# Fitting a minibinder to a charged and greasy face of a phosphoesterase

The chosen site on a phosphoesterase from Myxococcia posed a problem of mixed chemistry. Lysines and arginines stood beside oily side chains and loops with accessible backbone groups. A binder had to cover nonpolar surface while leaving the nearby charges and polar atoms with partners or water.

The target sequence was: MLIGVMADSHDHLTALEAAVKLFSERGVGFVIHAGDFVAPFSLSPMEALKCPWIGVFGNNDGEHKGLIRRSKGRIQPPPFDLNLDGKKVTVVHELTDEDRRRMDVEGTQIAIHAHTHQPSVESVGKVLYVNPGELSGWLYKRRTVAFIDTEGLKATIEDLALP

The starting design, a helical minibinder of 85 residues, was: GDIDLEEVMDRFVAAVRRVYGLPDLTEDEFLERIEEEDRKFMGQLMVALMMLAPRLSEEELEKLMESLEEAFEKHLREMERKRQQ

Predicted structure:
């Protein structure tokens, strides 16, 4: 199964719309947003997804009640653990040393994180760590998403083009 | 198969709200009031529902909904036991 991953969208509606379109074109089976949506209105593009999605709150997500309502409970406090295609997935926004220890002990296979706005793919021990980078491009002028192939436990970072 | 996934999710949250003992709250009020650990567990069940429902017949979907409701009930009994220790 292919997972589409994004984070740090920071109210950028056009980037969210582009990411949703890209994920649909690539046939992703699940989407994860690793936090910093910011305003609840920014969830509107997610309505066009044809596959399930979940997210976690980031450090700039101050309107938790609005985000919970608008997502119908899809956005959870980190850490959030789930199983996708038989793989143990953990989602956080900011990755801490305590998170790394917990993931290692509990057998996490895919760790999704964000916060730094810098994309990365790194295998440490049995854990594949993926940061999709910033969707918005506000901080580093580079809009990225990630794709995770659960069968091979592999990830790629891709630049997002705006229309 | 073109189910209304939003309607399925609404039905699931309503069932969870009844089991949780807050049937008089609106869905929005319930989602804001539910305890964090219980909402995380509900979120995990929601993922299972979202992944499976599009591939199910109406009869199979009803069985899945019942199974998920039972799983949530079991979770609540376990949490109540832990909170009383």

All structures and binding outcomes described here were computed by a model, and none was measured. Each variant carried one mutation and was compared with its parent, the best design up to that point.

## Helix 3 along the target's strands and loops

M50R replaced a binder methionine that rested against the target's P52. The variant was predicted to bind about as well as the parent and was set aside. Arginine kept the P52 contact but brought its positive charge near the target's R74, while the binder's E6 and D10 lost their salt bridges to the target's K72. Small contacts gained elsewhere may have offset these apparent costs.

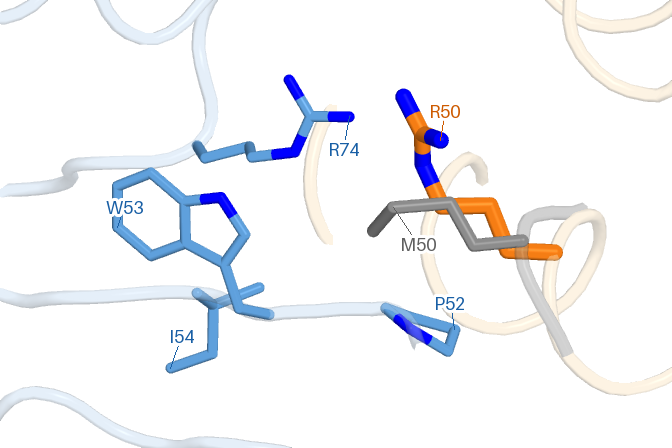
M50R is shown with the old side chain in gray, the new one in orange, and target residues P52, W53, I54 and R74 in blue. Each close-up shows one of several predicted models, with close polar atoms joined by dashes; a bond that most other predictions lack is treated as absent in the text.

V47L altered a binder valine nestled against the target's F30 and L82. Predicted binding was far worse, and valine stayed. The model could not place this variant on the target with confidence, so there were no reliable contacts to interpret. Leucine's extra bulk may simply not have fitted.

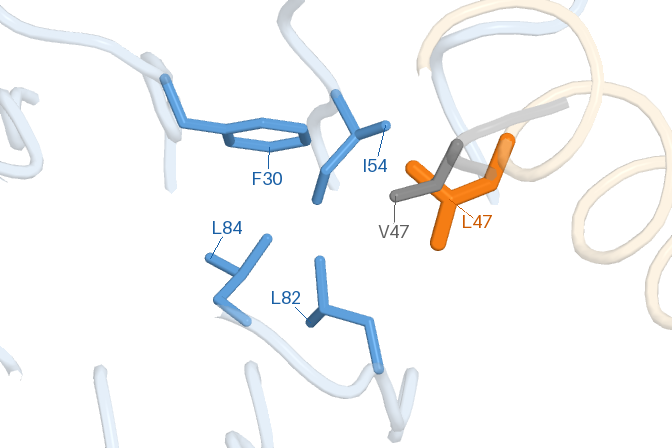
V47L is shown near the target's F30, I54, L82 and L84.

R39A shortened a binder arginine that hydrogen-bonded to the target's Q76 and to the backbone of its I75. Compared with the parent, the variant showed essentially no change in predicted affinity and was not kept. Only the bond from the binder's own backbone to Q76 survived, suggesting that the arginine's side-chain bonds had been worth little on balance. Such bonds often just replace ones made with water.

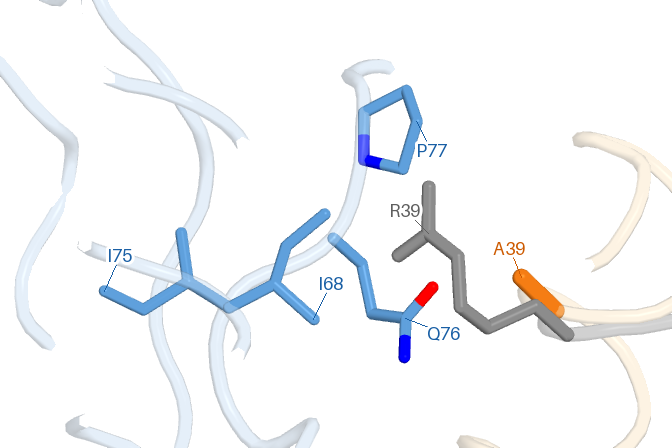
R39A is shown beside the target's I68, I75, Q76 and P77.

V47I returned to the binder valine that touched the target's F30 and L82. According to the model, the mutation weakened binding, so it was dropped. Isoleucine kept both contacts and also reached the target's I54 and F80, yet touching more residues did not help. Together with the leucine result, this suggested a space in which even one extra carbon disturbed the fit.

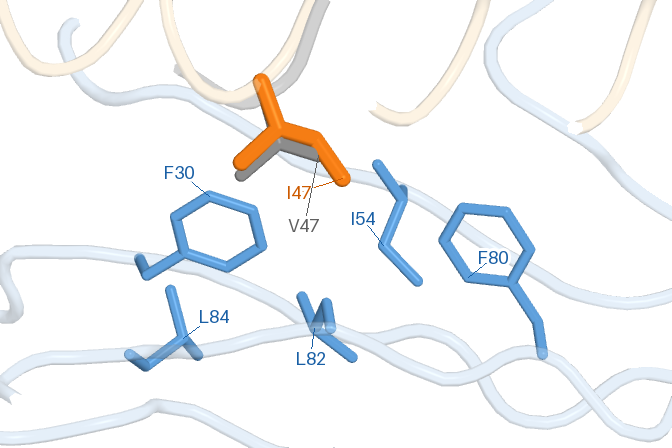
V47I is shown among the target's F30, I54, F80, L82 and L84.

G43S added a side chain where a binder glycine only grazed the target's Q76 and F80. The target was predicted to associate with this variant about as readily as with the parent, which was retained. Serine lay against both residues and hydrogen-bonded to Q76 and the backbone of the target's G73. Meanwhile the binder's R39 lost its hydrogen bonds involving backbone atoms, and D10 lost its salt bridge, so gains and losses may have cancelled.

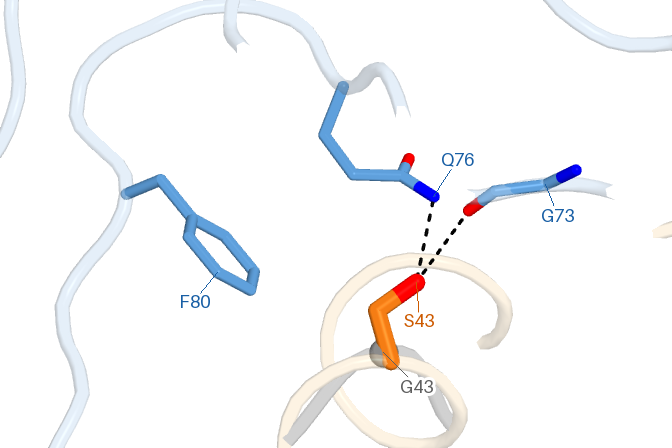
G43S is shown with the target's G73, Q76 and F80.

M50Q put a neutral amide in place of the binder methionine beside the target's P52. This variant was a weaker predicted binder than the parent and was discarded. Glutamine still touched P52 and added a hydrogen bond to the target's R74. That bond perhaps failed to repay the loss of methionine's nonpolar surface, which arginine's longer chain might have partly preserved.

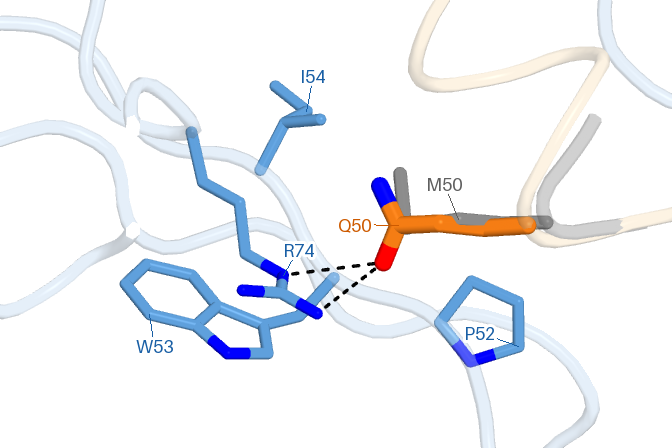
M50Q is shown near the target's P52, W53, I54 and R74.

M50D introduced a short acid at the same binder position, again replacing the methionine against the target's P52. Modelled binding improved, and this variant became the parent. Aspartate held the P52 contact and formed a salt bridge with the target's R74, although the binder's D10 lost its bridge to the target's K72. The new charge pair plausibly supplied what glutamine's neutral bond could not. Since arginine had been tolerated here, however, charge alone did not explain the series.

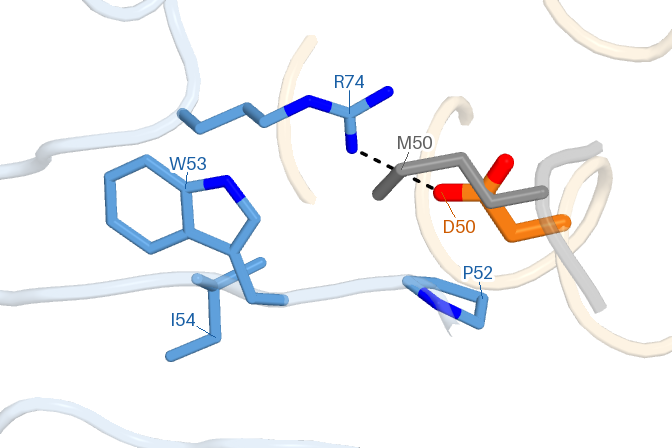
M50D is shown near the target's P52, W53, I54 and R74.

E36V exchanged a binder glutamate that lay against the target's P77. Computed affinity was about the same as the parent's, and the mutation was not adopted. Valine touched P77 too, suggesting that this contact needed some side-chain carbon but not the acid group.

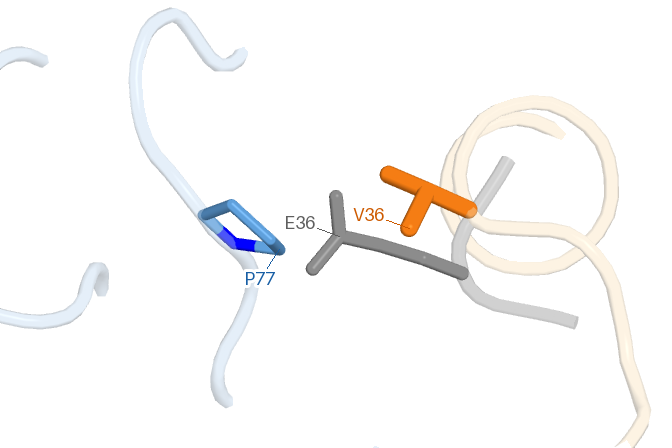
E36V is shown beside the target's P77.

## Helices 1 and 2 beside the target's helix and loop

M9I changed a methionine in the binder's helix 1 that had no consistent contact with the target. The model indicated poorer binding, so methionine remained. Isoleucine only brushed the target's R74, and the salt bridge from the binder's D10 to the target's K72 returned. These contacts did not explain the loss. Branching close to the backbone may have suited the binder's own packing poorly.

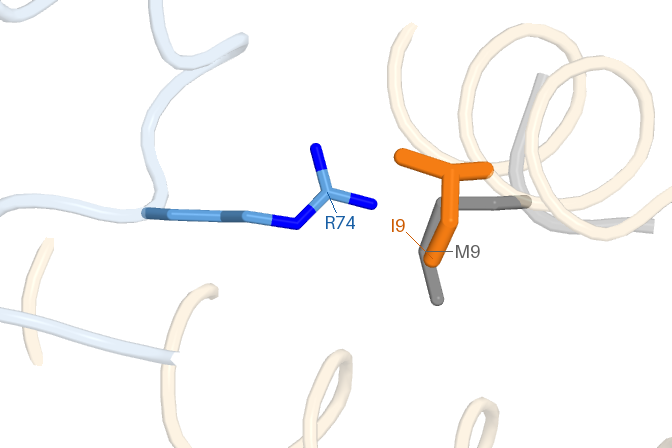
M9I is shown with the target's R74.

L31R replaced a leucine in the binder's helix 2 that leaned on the target's K72. The variant was expected to associate less readily than the parent and was rejected. Arginine lay against the target's I68 and G73 instead, forming no salt bridge. An unpaired positive charge was probably a poor substitute for leucine so near the target's lysines and arginines.

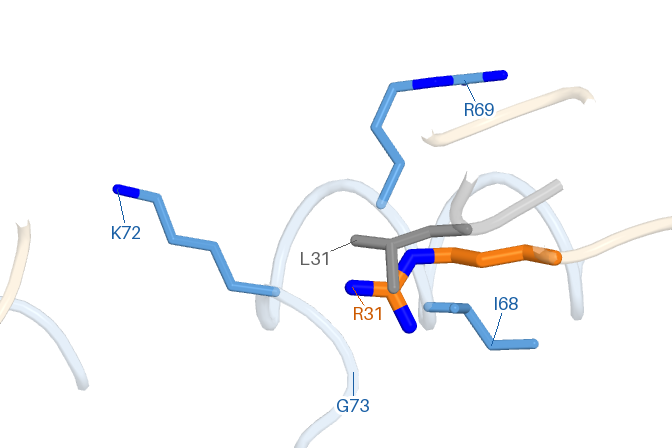
L31R is shown among the target's I68, R69, K72 and G73.

## Where helix 2 meets helix 3

R39L revisited the binder arginine, which in this parent touched the target's I68 and hydrogen-bonded to its Q76 and the backbone of its I75. The variant was a stronger predicted binder and became the parent, now carrying M50D and R39L. Leucine kept the backbone bond to Q76 and settled against the target's Q76 and P77. Because removing the arginine with alanine had made little difference, the gain probably came from leucine's added nonpolar contact.

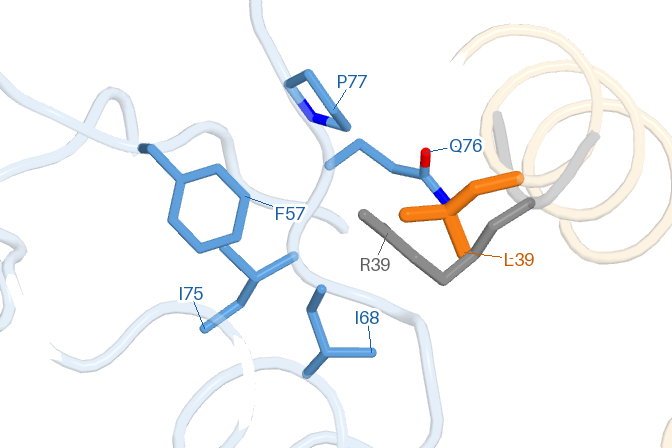
R39L is shown with the target's F57, I68, I75, Q76 and P77.

E36P placed proline at the binder glutamate adjoining the target's P77. Predicted binding fell, and the parent stood. The new residue made only a glancing contact with P77. Valine had kept that contact without penalty, so the likely problem was proline's shape or its constraint on helix 3, rather than the missing charge.

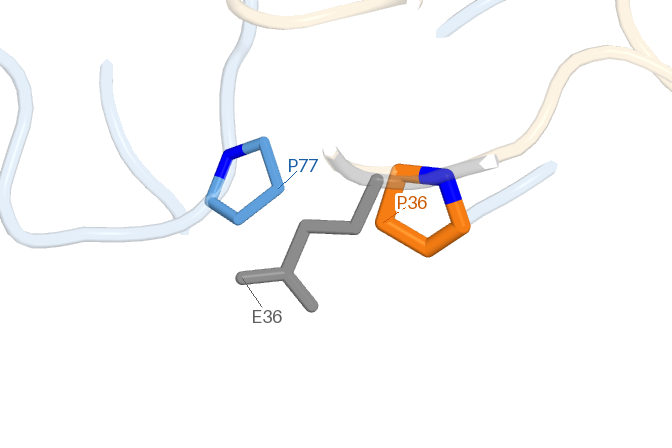
E36P is shown beside the target's P77.

E32P substituted a glutamate in the binder's helix 2 that touched the target's K65. The variant showed a large loss of computed affinity and was abandoned. Proline still touched K65, so the contacts offered no explanation. Proline lacks the backbone amide hydrogen used in helical bonding and may have distorted helix 2. The mutation also removed an acid from a positively charged neighborhood.

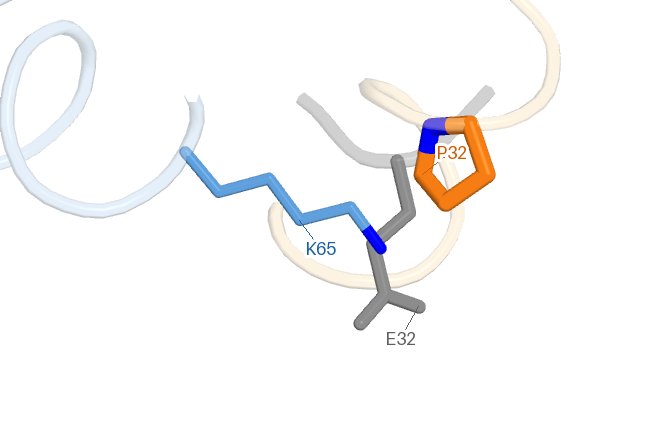
E32P is shown beside the target's K65.

## Around the target's G73 and within the binder

M46F put an aromatic ring in place of a methionine in the binder's helix 3 that lay against the target's R74. According to the model, it greatly diminished binding, and it was not carried forward. Phenylalanine met the target's G73 instead. Elsewhere, the binder's E27 and E32 gained salt bridges, while its K40 lost a backbone bond to the target's Q76. This reshuffling suggested that the rigid ring had shifted the binder where flexible methionine had fitted.

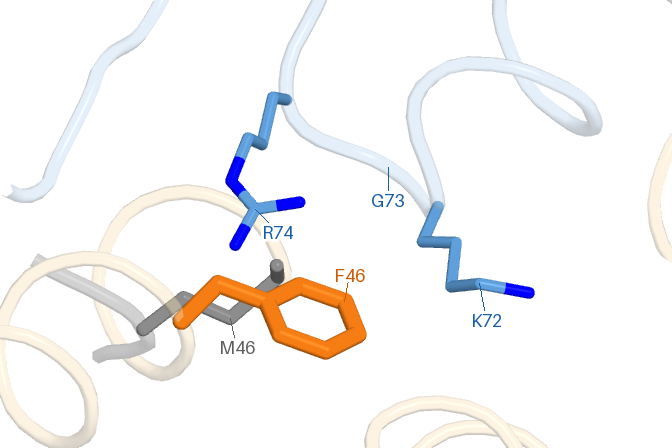
M46F is shown near the target's K72, G73 and R74.

M9F enlarged the binder methionine in helix 1, which in this parent just skimmed the target's R74. The target was predicted to associate more readily with the variant, making it the new parent. The ring lay against the target's I68, K72 and G73, and the binder's L5 and E6 also gained contact with K72, although two contacts elsewhere were lost. Phenylalanine apparently covered a patch that neither methionine nor isoleucine had reached.

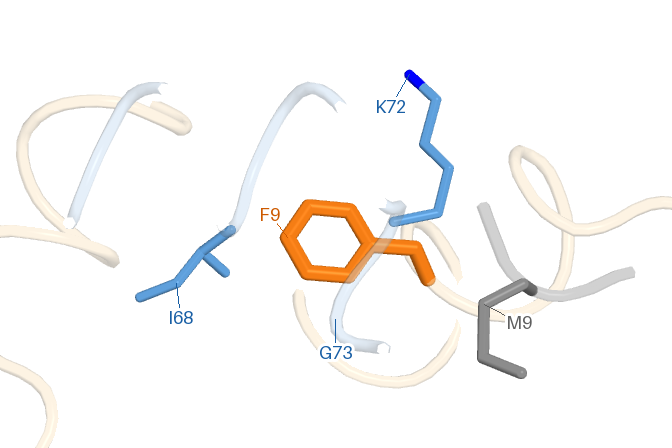
M9F is shown with the target's I68, K72 and G73, with the old binder overlaid on the new pose.

L68F altered a leucine in the binder's helix 4 that had no sustained contact with the target. The variant was a weaker predicted binder, so leucine was retained. Phenylalanine did not engage the target either, yet the binder's L5 lost contact with the target's K72, and its M46 with the target's G73 and R74. The larger residue may have disturbed the helical bundle that positioned them.

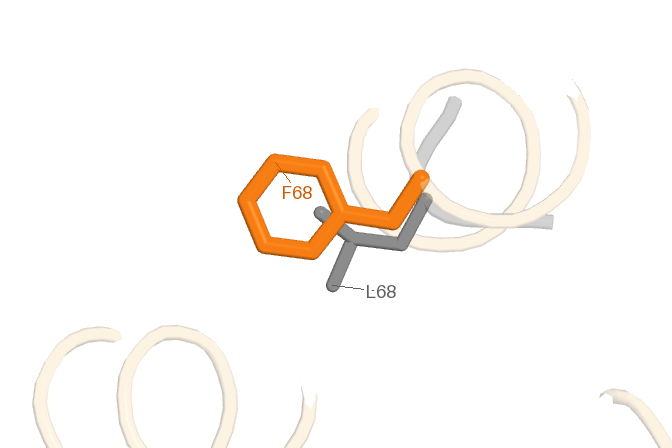
L68F is shown in the binder, with no target residue close enough to be drawn.

## The assembled interface

The best design combined M9F, R39L and M50D. It had a confidently modelled interface and was predicted to bind far better than the starting design.

Its sequence was: GDIDLEEVFDRFVAAVRRVYGLPDLTEDEFLERIEEEDLKFMGQLMVALDMLAPRLSEEELEKLMESLEEAFEKHLREMERKRQQ

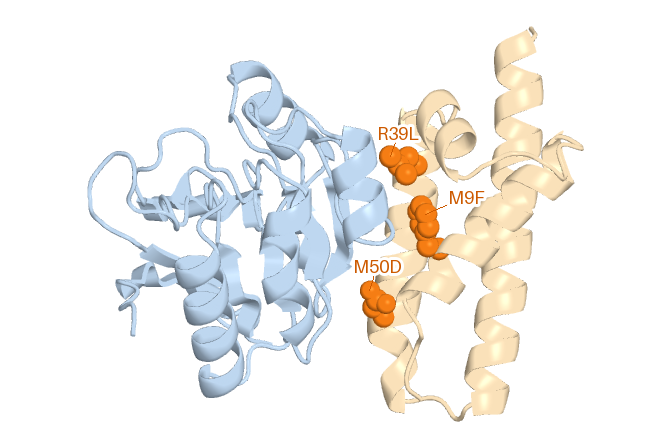
The whole final complex is shown with the target in pale blue, the binder in pale orange, and the side chains that differ from the start as orange spheres.

## What this target wanted from a binder

The predictions favored nonpolar side chains of particular shapes: phenylalanine at binder position 9 against the target's I68, K72 and G73, leucine at 39 beside its P77, and the small valine at 47 against its F30. Leucine at binder position 31 and methionine at 46 also fared better than the replacements tried.

Among charged residues, the predictions favored aspartate at binder position 50, paired with the target's R74. The final model also matched the binder's E6 with the target's K72, E27 and D28 with R69, and E32 with K65, though the value of each pair was not isolated. The binder's K40 and Q44 hydrogen-bonded to target backbone, and its M51 covered the target's M1 and F30, but these three positions were never varied.

On the binder, the predictions disfavored larger aliphatic residues at 47, phenylalanine at 46 or 68, proline at 32 or 36, arginine at 31, isoleucine at 9 and glutamine at 50. Extra contacts or hydrogen bonds alone were an unreliable guide. Predicted binding improved when a side chain's shape or charge suited the patch opposite it.